# Reshaping a minibinder against CyaY, swap by swap

CyaY is a bacterial protein involved in iron-sulfur cluster assembly. The site considered here lies across its beta strands and neighboring loops, where hydrophobic side chains sit among polar and charged ones.

The target sequence: MNSSEFNQKIDDTLLVIEDAIEALIQETDMDLDYETSSGILTISLGAGGKLILNRQAPVQQLWLAAKSGGYHLDWKNDDWYSDRDHESLHDLFNRVFTEQTGIKANFQFDY

The starting minibinder, 64 residues long: SKLTEGERELARKEVDHFLIVQDPEMKEKAAELILNDLNQGADEEQYEQYREIVYEVLEEVKNQ

In silico complex, binder last:
């Protein structure tokens, strides 16, 4: 994947996640917020702390920081996937969101 | 061997984000955890460079 394709895929992915968080803010009373600055998506989970998503352009990876760890994901087979954790971004995000908020997440991302 | 400038910049960014998401009381323990993760496969010189990065960022984050 060339640099332009990678950046576009990251941008699309972050927008999908932002839209999902915005929908949850509008539909619930959860203390959620998000901010994208300089291509970094920071999600505030109130008492649950934060999640941060960023690109790692030199290695063409999506990176997610959660309380449980830092997770590196590669774009492969039309999905973001962690070889280390044997886990898709979809499963990872739902897991760490649930762990940090105590509320079972069921986000469905299409990127 | 020494880490390249790019490797050091990437590590600093990851450490910063990982520590920022931690509760204040957990940041020191989190620093140990991410150092162990970064140190996978590192030689002794690289370990010392990672350690320097991790604790430098820890102090910066604690002062914010």
């Amino acid at each position: 994947m060339n640099s332009s394709e990678f950046n576009q895929k990251i941008d699309d992915t972050l927008l999908v996640i932002e839209d999902a968080i915005e929908a949850l803010i509008q539909e619930t009373d959860m203390d959620l917020d998000y901010e994208t600055s300089s291509g970094i998506l920071t999600i505030s989970l109130g008492a649950g702390g934060k999640l941060i998503l960023n690109r790692q352009a030199p290695v063409q990876q999506l990176w997610l920081a959660a309380k449980s760890g830092g997770y590196h994901l590669d774009w492969k087979n039309d999905d973001w996937y962690s070889d280390r954790d044997h886990e898709s971004l979809h499963d990872l995000f739902n897991r760490v969101f649930t762990e940090q908020t105590g509320i079972k997440a069921n986000f469905q991302f299409d990127y | 061997s020494k880490l390249t400038e790019g490797e050091r910049e990437l590590a600093r960014k990851e450490v910063d984000h990982f520590l920022i998401v931690q509760d204040p009381e957990m940041k020191e323990k989190a620093a140990e955890l991410i150092l162990n993760d970064l140190n996978q496969g590192a030689d002794e010189e690289q370990y010392e460079q990672y350690r320097e990065i991790v604790y430098e960022v820890l102090e910066e984050v604690k002062n914010q």

In the starting model, the binder's first helix lay across target residues including Ile52, Trp63 and Ala65, and the following loop reached the target's Lys67. Each candidate was made from the best design so far, called the parent, and compared with it. All structures and binding effects were computed rather than measured.

## V21L

The predicted affinity conferred by V21L trailed the parent's by a wide margin. Binder Val21, at the end of the first helix, had nestled among the target's Lys50, Leu51, Ile52, Ala65 and Ala66. With leucine, no reliable bound arrangement emerged. Leucine is also hydrophobic but reaches farther, so it may have overfilled a snug space.

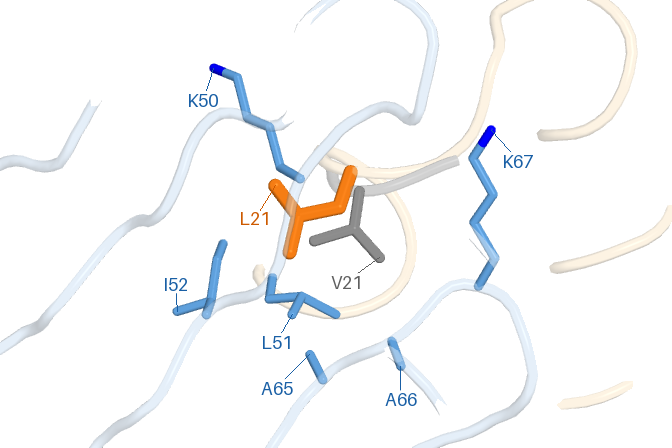
V21L, with the old side chain in gray, the new one in orange, and target residues including Lys50, Ile52 and Ala65 in blue. Throughout, dashed lines are the polar contacts of just the one model drawn; only those that persist from model to model count as bonds in the text.

## D23E and D37N

The D23E/D37N variant lost much of its predicted affinity and could not be placed confidently on CyaY. Asp23, in the binder's loop, had formed a salt bridge with target Lys67, while Asp37, in its second helix, had no stable contact. Glutamate keeps the charge but adds length, which might have disturbed the bridge, although either swap could have been responsible.

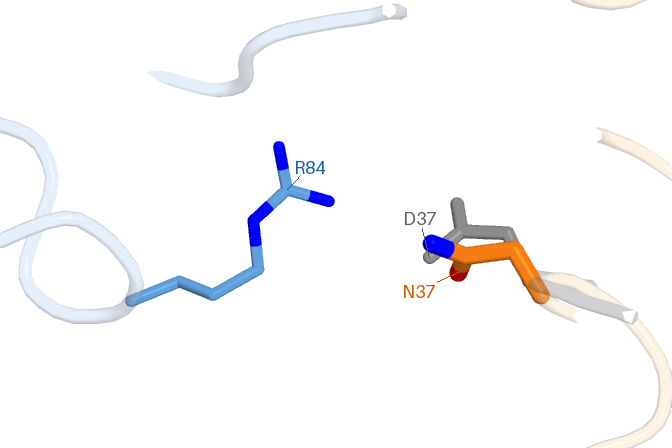
D37N, shown with target Arg84.

## E14V

The E14V variant was predicted to bind far less avidly than the parent. Glu14, in the binder's first helix, had hydrogen-bonded to target Gln56 and His72 while resting against Trp63 and His72. Valine is shorter and its side chain cannot form hydrogen bonds, which may explain why no convincing complex appeared.

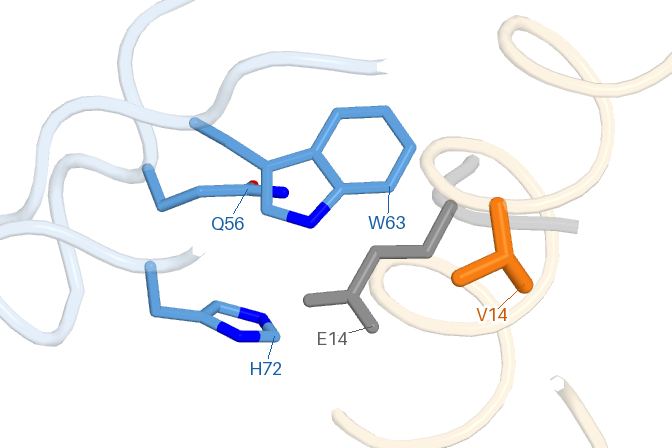
E14V, shown with target Gln56, Trp63 and His72.

## K13Q

The computed affinity conferred by K13Q exceeded that of the parent. Lys13, in the binder's first helix, had hydrogen-bonded to the backbone of target Arg55, whereas the shorter, neutral glutamine only grazed Asn54 and Gln56. These contacts did not explain the gain. The candidate became the new parent.

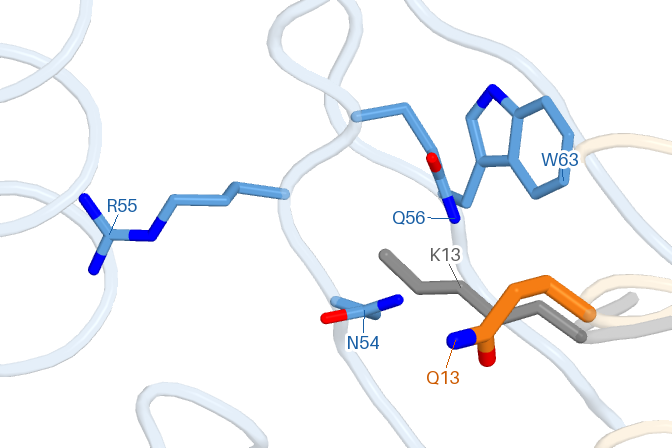
K13Q, shown with target Asn54, Arg55, Gln56 and Trp63.

## F18D

The F18D variant suffered a large loss of predicted affinity. The ring of binder Phe18 had extended from the first helix onto target Gly69, and with aspartate the binder's placement became uncertain. Glycine leaves a strand's backbone open to a broad side chain, and a small, charged one probably made a poor cover.

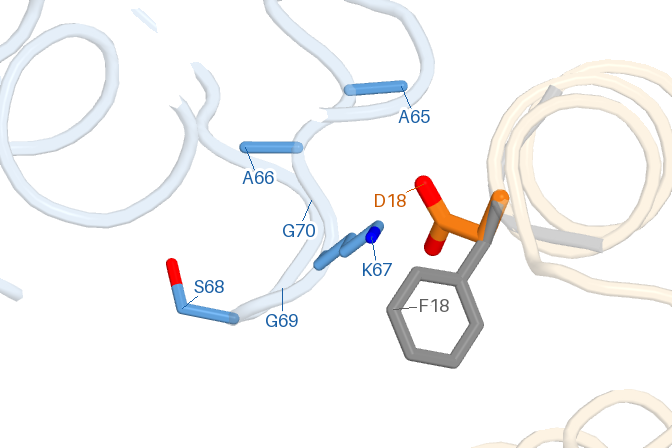
F18D, shown with the target segment from Ala65 to Gly70.

## D23L

The D23L variant was expected to bind much less avidly than the parent. Leucine removed the negative charge that had paired the binder's loop with target Lys67, and no dependable complex was found. Because this swap came alone, it offered clearer evidence that the salt bridge mattered.

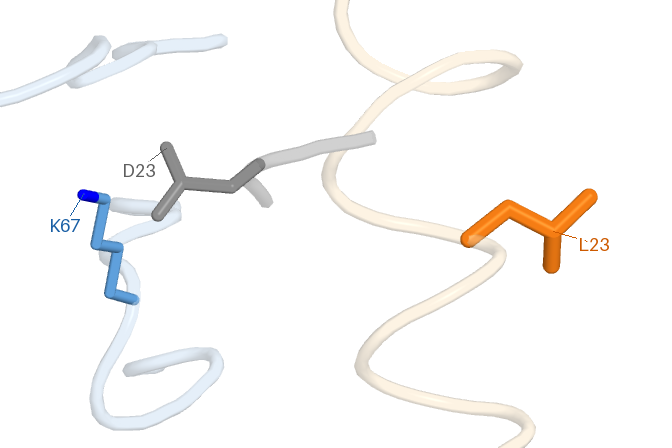
D23L, shown with target Lys67.

## H17W

With H17W, modelled affinity fell far below the parent's. Binder His17 had sat in the middle of the interface against target Ile40, Ile52 and Asn54. The tryptophan version had no well-defined position on the target, perhaps because its double ring was too bulky to fit between helix and strands.

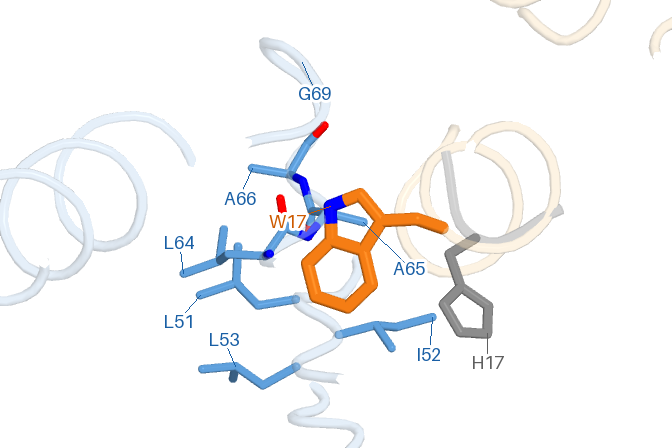
H17W, shown with target residues including Ile52, Leu64 and Ala65.

## D37L

The D37L variant lost a great deal of predicted affinity and yielded no trustworthy complex. Binder Asp37 had made no lasting contact with CyaY, so the interface offered no explanation. Exchanging a charged group for a greasy one may have affected the binder's own structure.

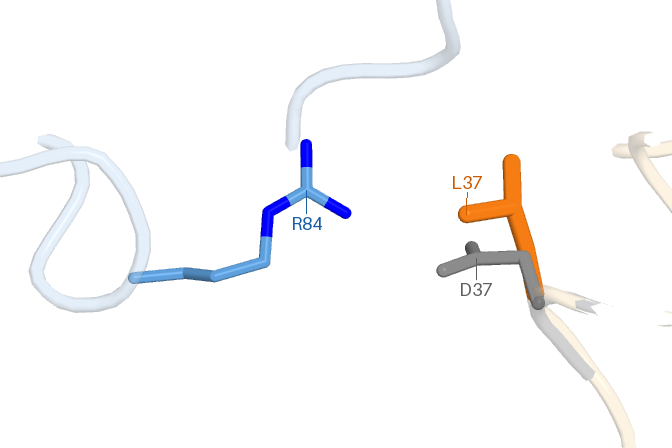
D37L, shown with target Arg84.

## D37P

The D37P variant was predicted to bind far more weakly than the parent. Again the bound arrangement was uncertain, with no direct contact of binder Asp37 to account for it. Proline can disrupt a helix, but helix-friendly leucine had also fared badly, suggesting that something about aspartate itself was useful.

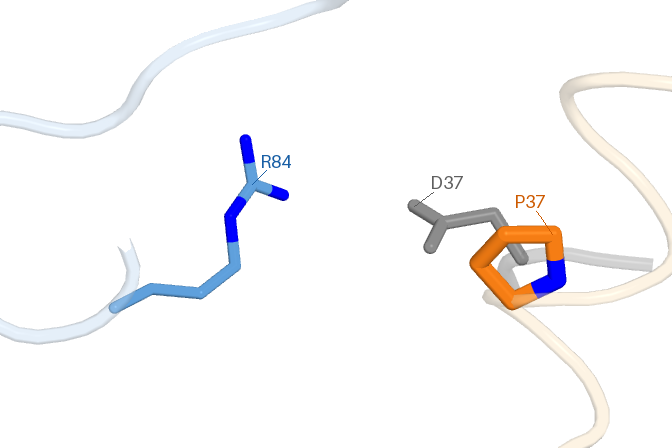
D37P, shown with target Arg84.

## L10W and V21Y

The computed affinity conferred by L10W and V21Y lagged far behind the parent's. Binder Leu10 had leaned on target Gln56 and Trp63, and Val21, farther along the same helix, on Lys50, Ile52, Ala65 and Ala66. With large aromatics at both positions, the binder found no clear seat. Crowding was a plausible cause, though the two effects could not be separated.

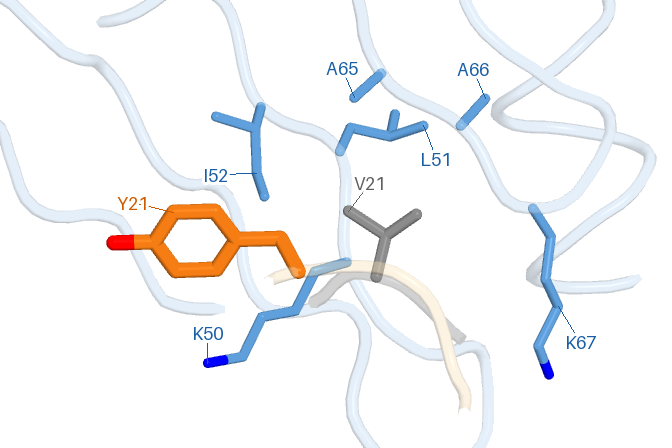
V21Y, shown with target residues including Lys50, Ile52 and Ala66.

## G6Q

The G6Q variant gained predicted affinity. Gly6, early in the binder's first helix, had no consistent partner, but glutamine reached Pro58 in a target loop and lay against it. The added contact may have helped, as may glutamine's greater preference for helices. G6Q joined K13Q in the parent.

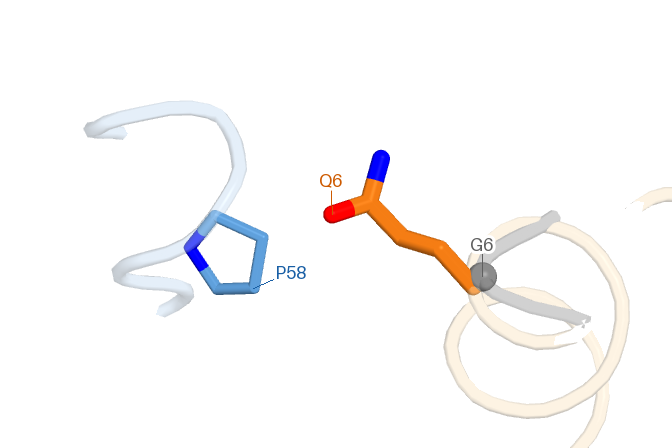
G6Q, shown with target Pro58.

## Q6A

The Q6A variant was expected to bind less avidly than its new parent. Shortening binder Gln6 removed the contact with target Pro58. Since alanine favors helices strongly, this suggested that glutamine's reach contributed something beyond helix stability.

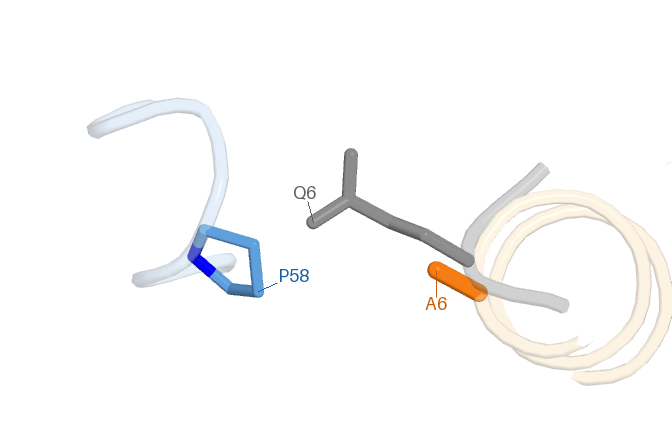
Q6A, shown with target Pro58.

## L10A

L10A left predicted affinity far short of the parent's. Binder Leu10 had pressed against target Trp63, whereas alanine merely brushed Gln56. Binder Ile20 also lost its contact with target Ile52, so leucine's hydrophobic bulk may have helped seat the whole helix.

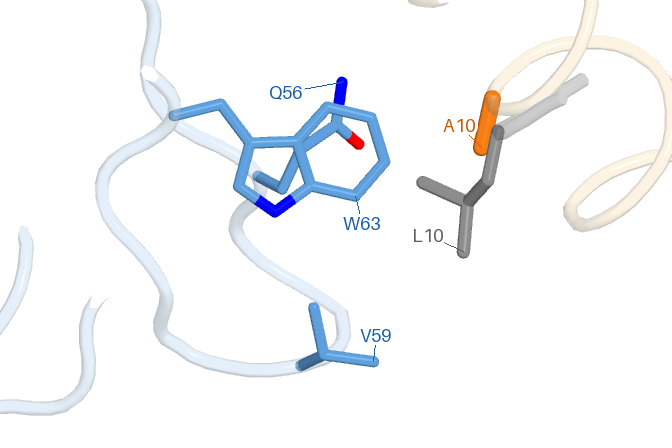
L10A, shown with target Gln56, Val59 and Trp63.

## E14M and F18Y

The E14M/F18Y variant lost computed affinity heavily. Binder Met14 lay against target Trp63 and His72 but lacked glutamate's hydrogen bond to His72. Binder Tyr18 still covered target Gly69, while binder Ile20 slipped off target Ile52. The missing hydrogen bond echoed E14V, but tyrosine's added hydroxyl could also have contributed.

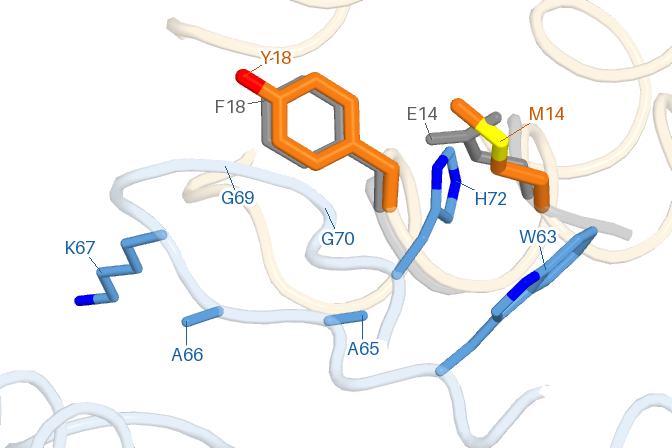
E14M and F18Y, shown with target residues including Trp63, Gly69 and His72.

## Q6E and L10T

The Q6E/L10T variant was predicted to bind less tightly than the parent. Binder Glu6 kept the contact with target Pro58, while Thr10 met target Gln56 instead of Trp63. Elsewhere, binder Gln13 lost the hydrogen bond it made to target Gln56 in this parent, and Ile20 parted from target Ile52. The pattern resembled L10A, pointing tentatively to the smaller residue at position 10, though the new charge at position 6 could not be excluded.

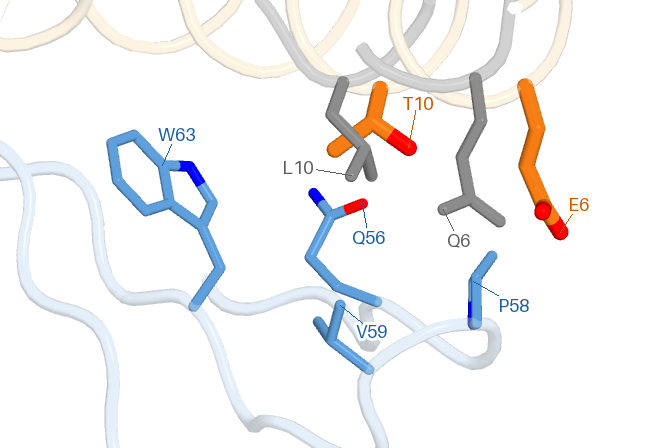
Q6E and L10T, shown with target Gln56, Pro58, Val59 and Trp63.

## D16R and I20L

The predicted affinity conferred by D16R and I20L surpassed the parent's. In the binder's first helix, Arg16 made no persistent target contact, just as aspartate had made none, and Leu20 took over isoleucine's place against target Ile52. Nearby, binder His17 gained a hydrogen bond to target Asn54, and binder Val21 gained contact with target Leu51.

Leucine's different branching may have let the helix settle more closely, or the charge reversal may have acted indirectly. Neither swap was tested alone, and both were carried forward.

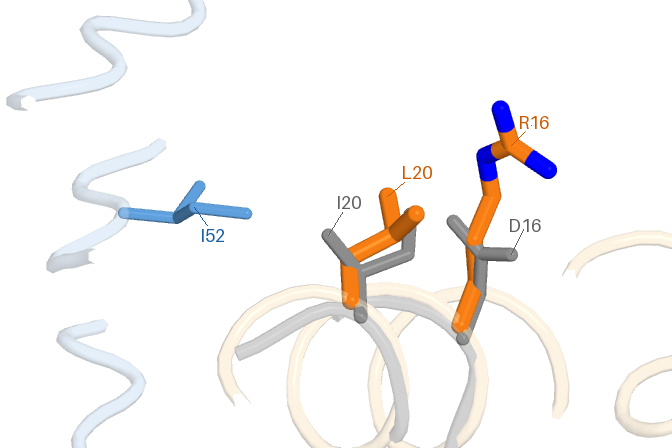
D16R and I20L, shown with target Ile52.

## E14F and F18L

The E14F/F18L variant gave up much of its modelled affinity. Binder Phe14 touched target Trp63, Gly70 and His72, and Leu18 touched target Ala65 as well as Gly69, so broader contact was not enough. As with the other replacements of Glu14, the new side chain could not supply its hydrogen bond to His72. Losing the ring at position 18 may also have hurt.

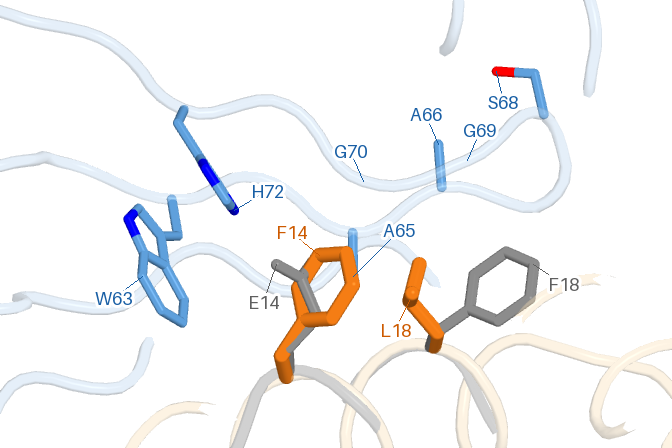
E14F and F18L, shown with target residues including Trp63, Ala65, Gly69 and His72.

## L20H

The L20H variant was expected to bind far less avidly than the parent. Binder His20 stayed against target Ile52 and added a hydrogen bond to Lys50. However, binder His17 lost its hydrogen bond to target Asn54 while gaining contact with Trp63, and binder Leu10 came away from that tryptophan. A polar ring at position 20 may have shifted the helix at a cost greater than the new bond could repay.

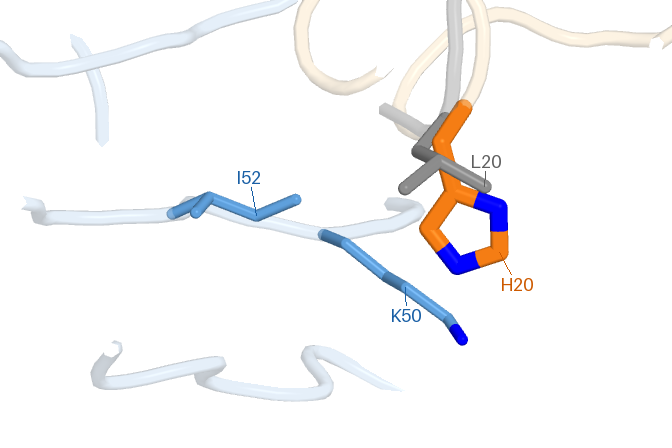
L20H, shown with target Lys50 and Ile52.

## G6Q, K13Q, D16R and I20L together

The best design carried these four swaps. It ranked far above the starting binder in predicted binding, and its interface was modelled with confidence.

Its sequence: SKLTEQERELARQEVRHFLLVQDPEMKEKAAELILNDLNQGADEEQYEQYREIVYEVLEEVKNQ

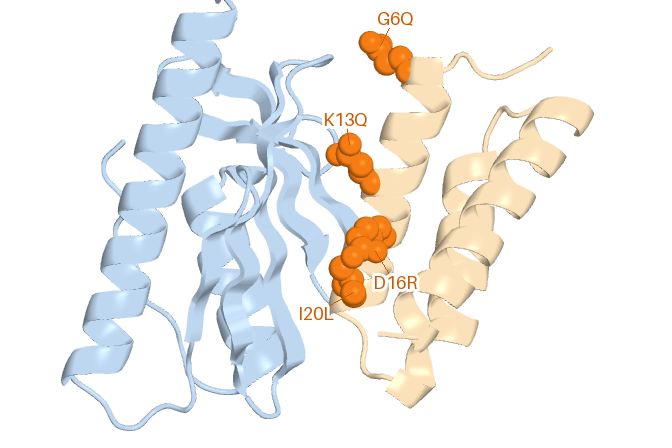
The whole complex, with CyaY in pale blue, the binder in pale orange, and the side chains changed by G6Q, K13Q, D16R and I20L as orange spheres.

## What CyaY wants from a binder

The predictions favored a helix with closely fitted hydrophobic side chains: binder Leu10 against target Gln56 and Trp63, Phe18 over target Gly69, Leu20 on target Ile52, and compact Val21 in the patch around target Ile52 and Ala65. Among them, binder His17 supplied a modest ring that met target Ile40 and Ile52 and hydrogen-bonded to Asn54.

Around that core, they favored polar residues with suitable reach. Binder Gln6 extended to target Pro58, while Gln13 and Glu14 hydrogen-bonded to target Gln56 and His72, respectively. The binder's loop held target Lys67 through a hydrogen bond from Gln22 to its backbone and a salt bridge from Asp23. Away from direct contact, binder Asp37 was best left alone, and Arg16 was supported only in combination with Leu20.

The predictions argued against enlarging binder positions 17 or 21, shrinking position 10, putting aspartate at 18 or histidine at 20, and replacing the acids at 14, 23 or 37 with nonpolar residues. They favored added contacts that left the rest of the helix well seated.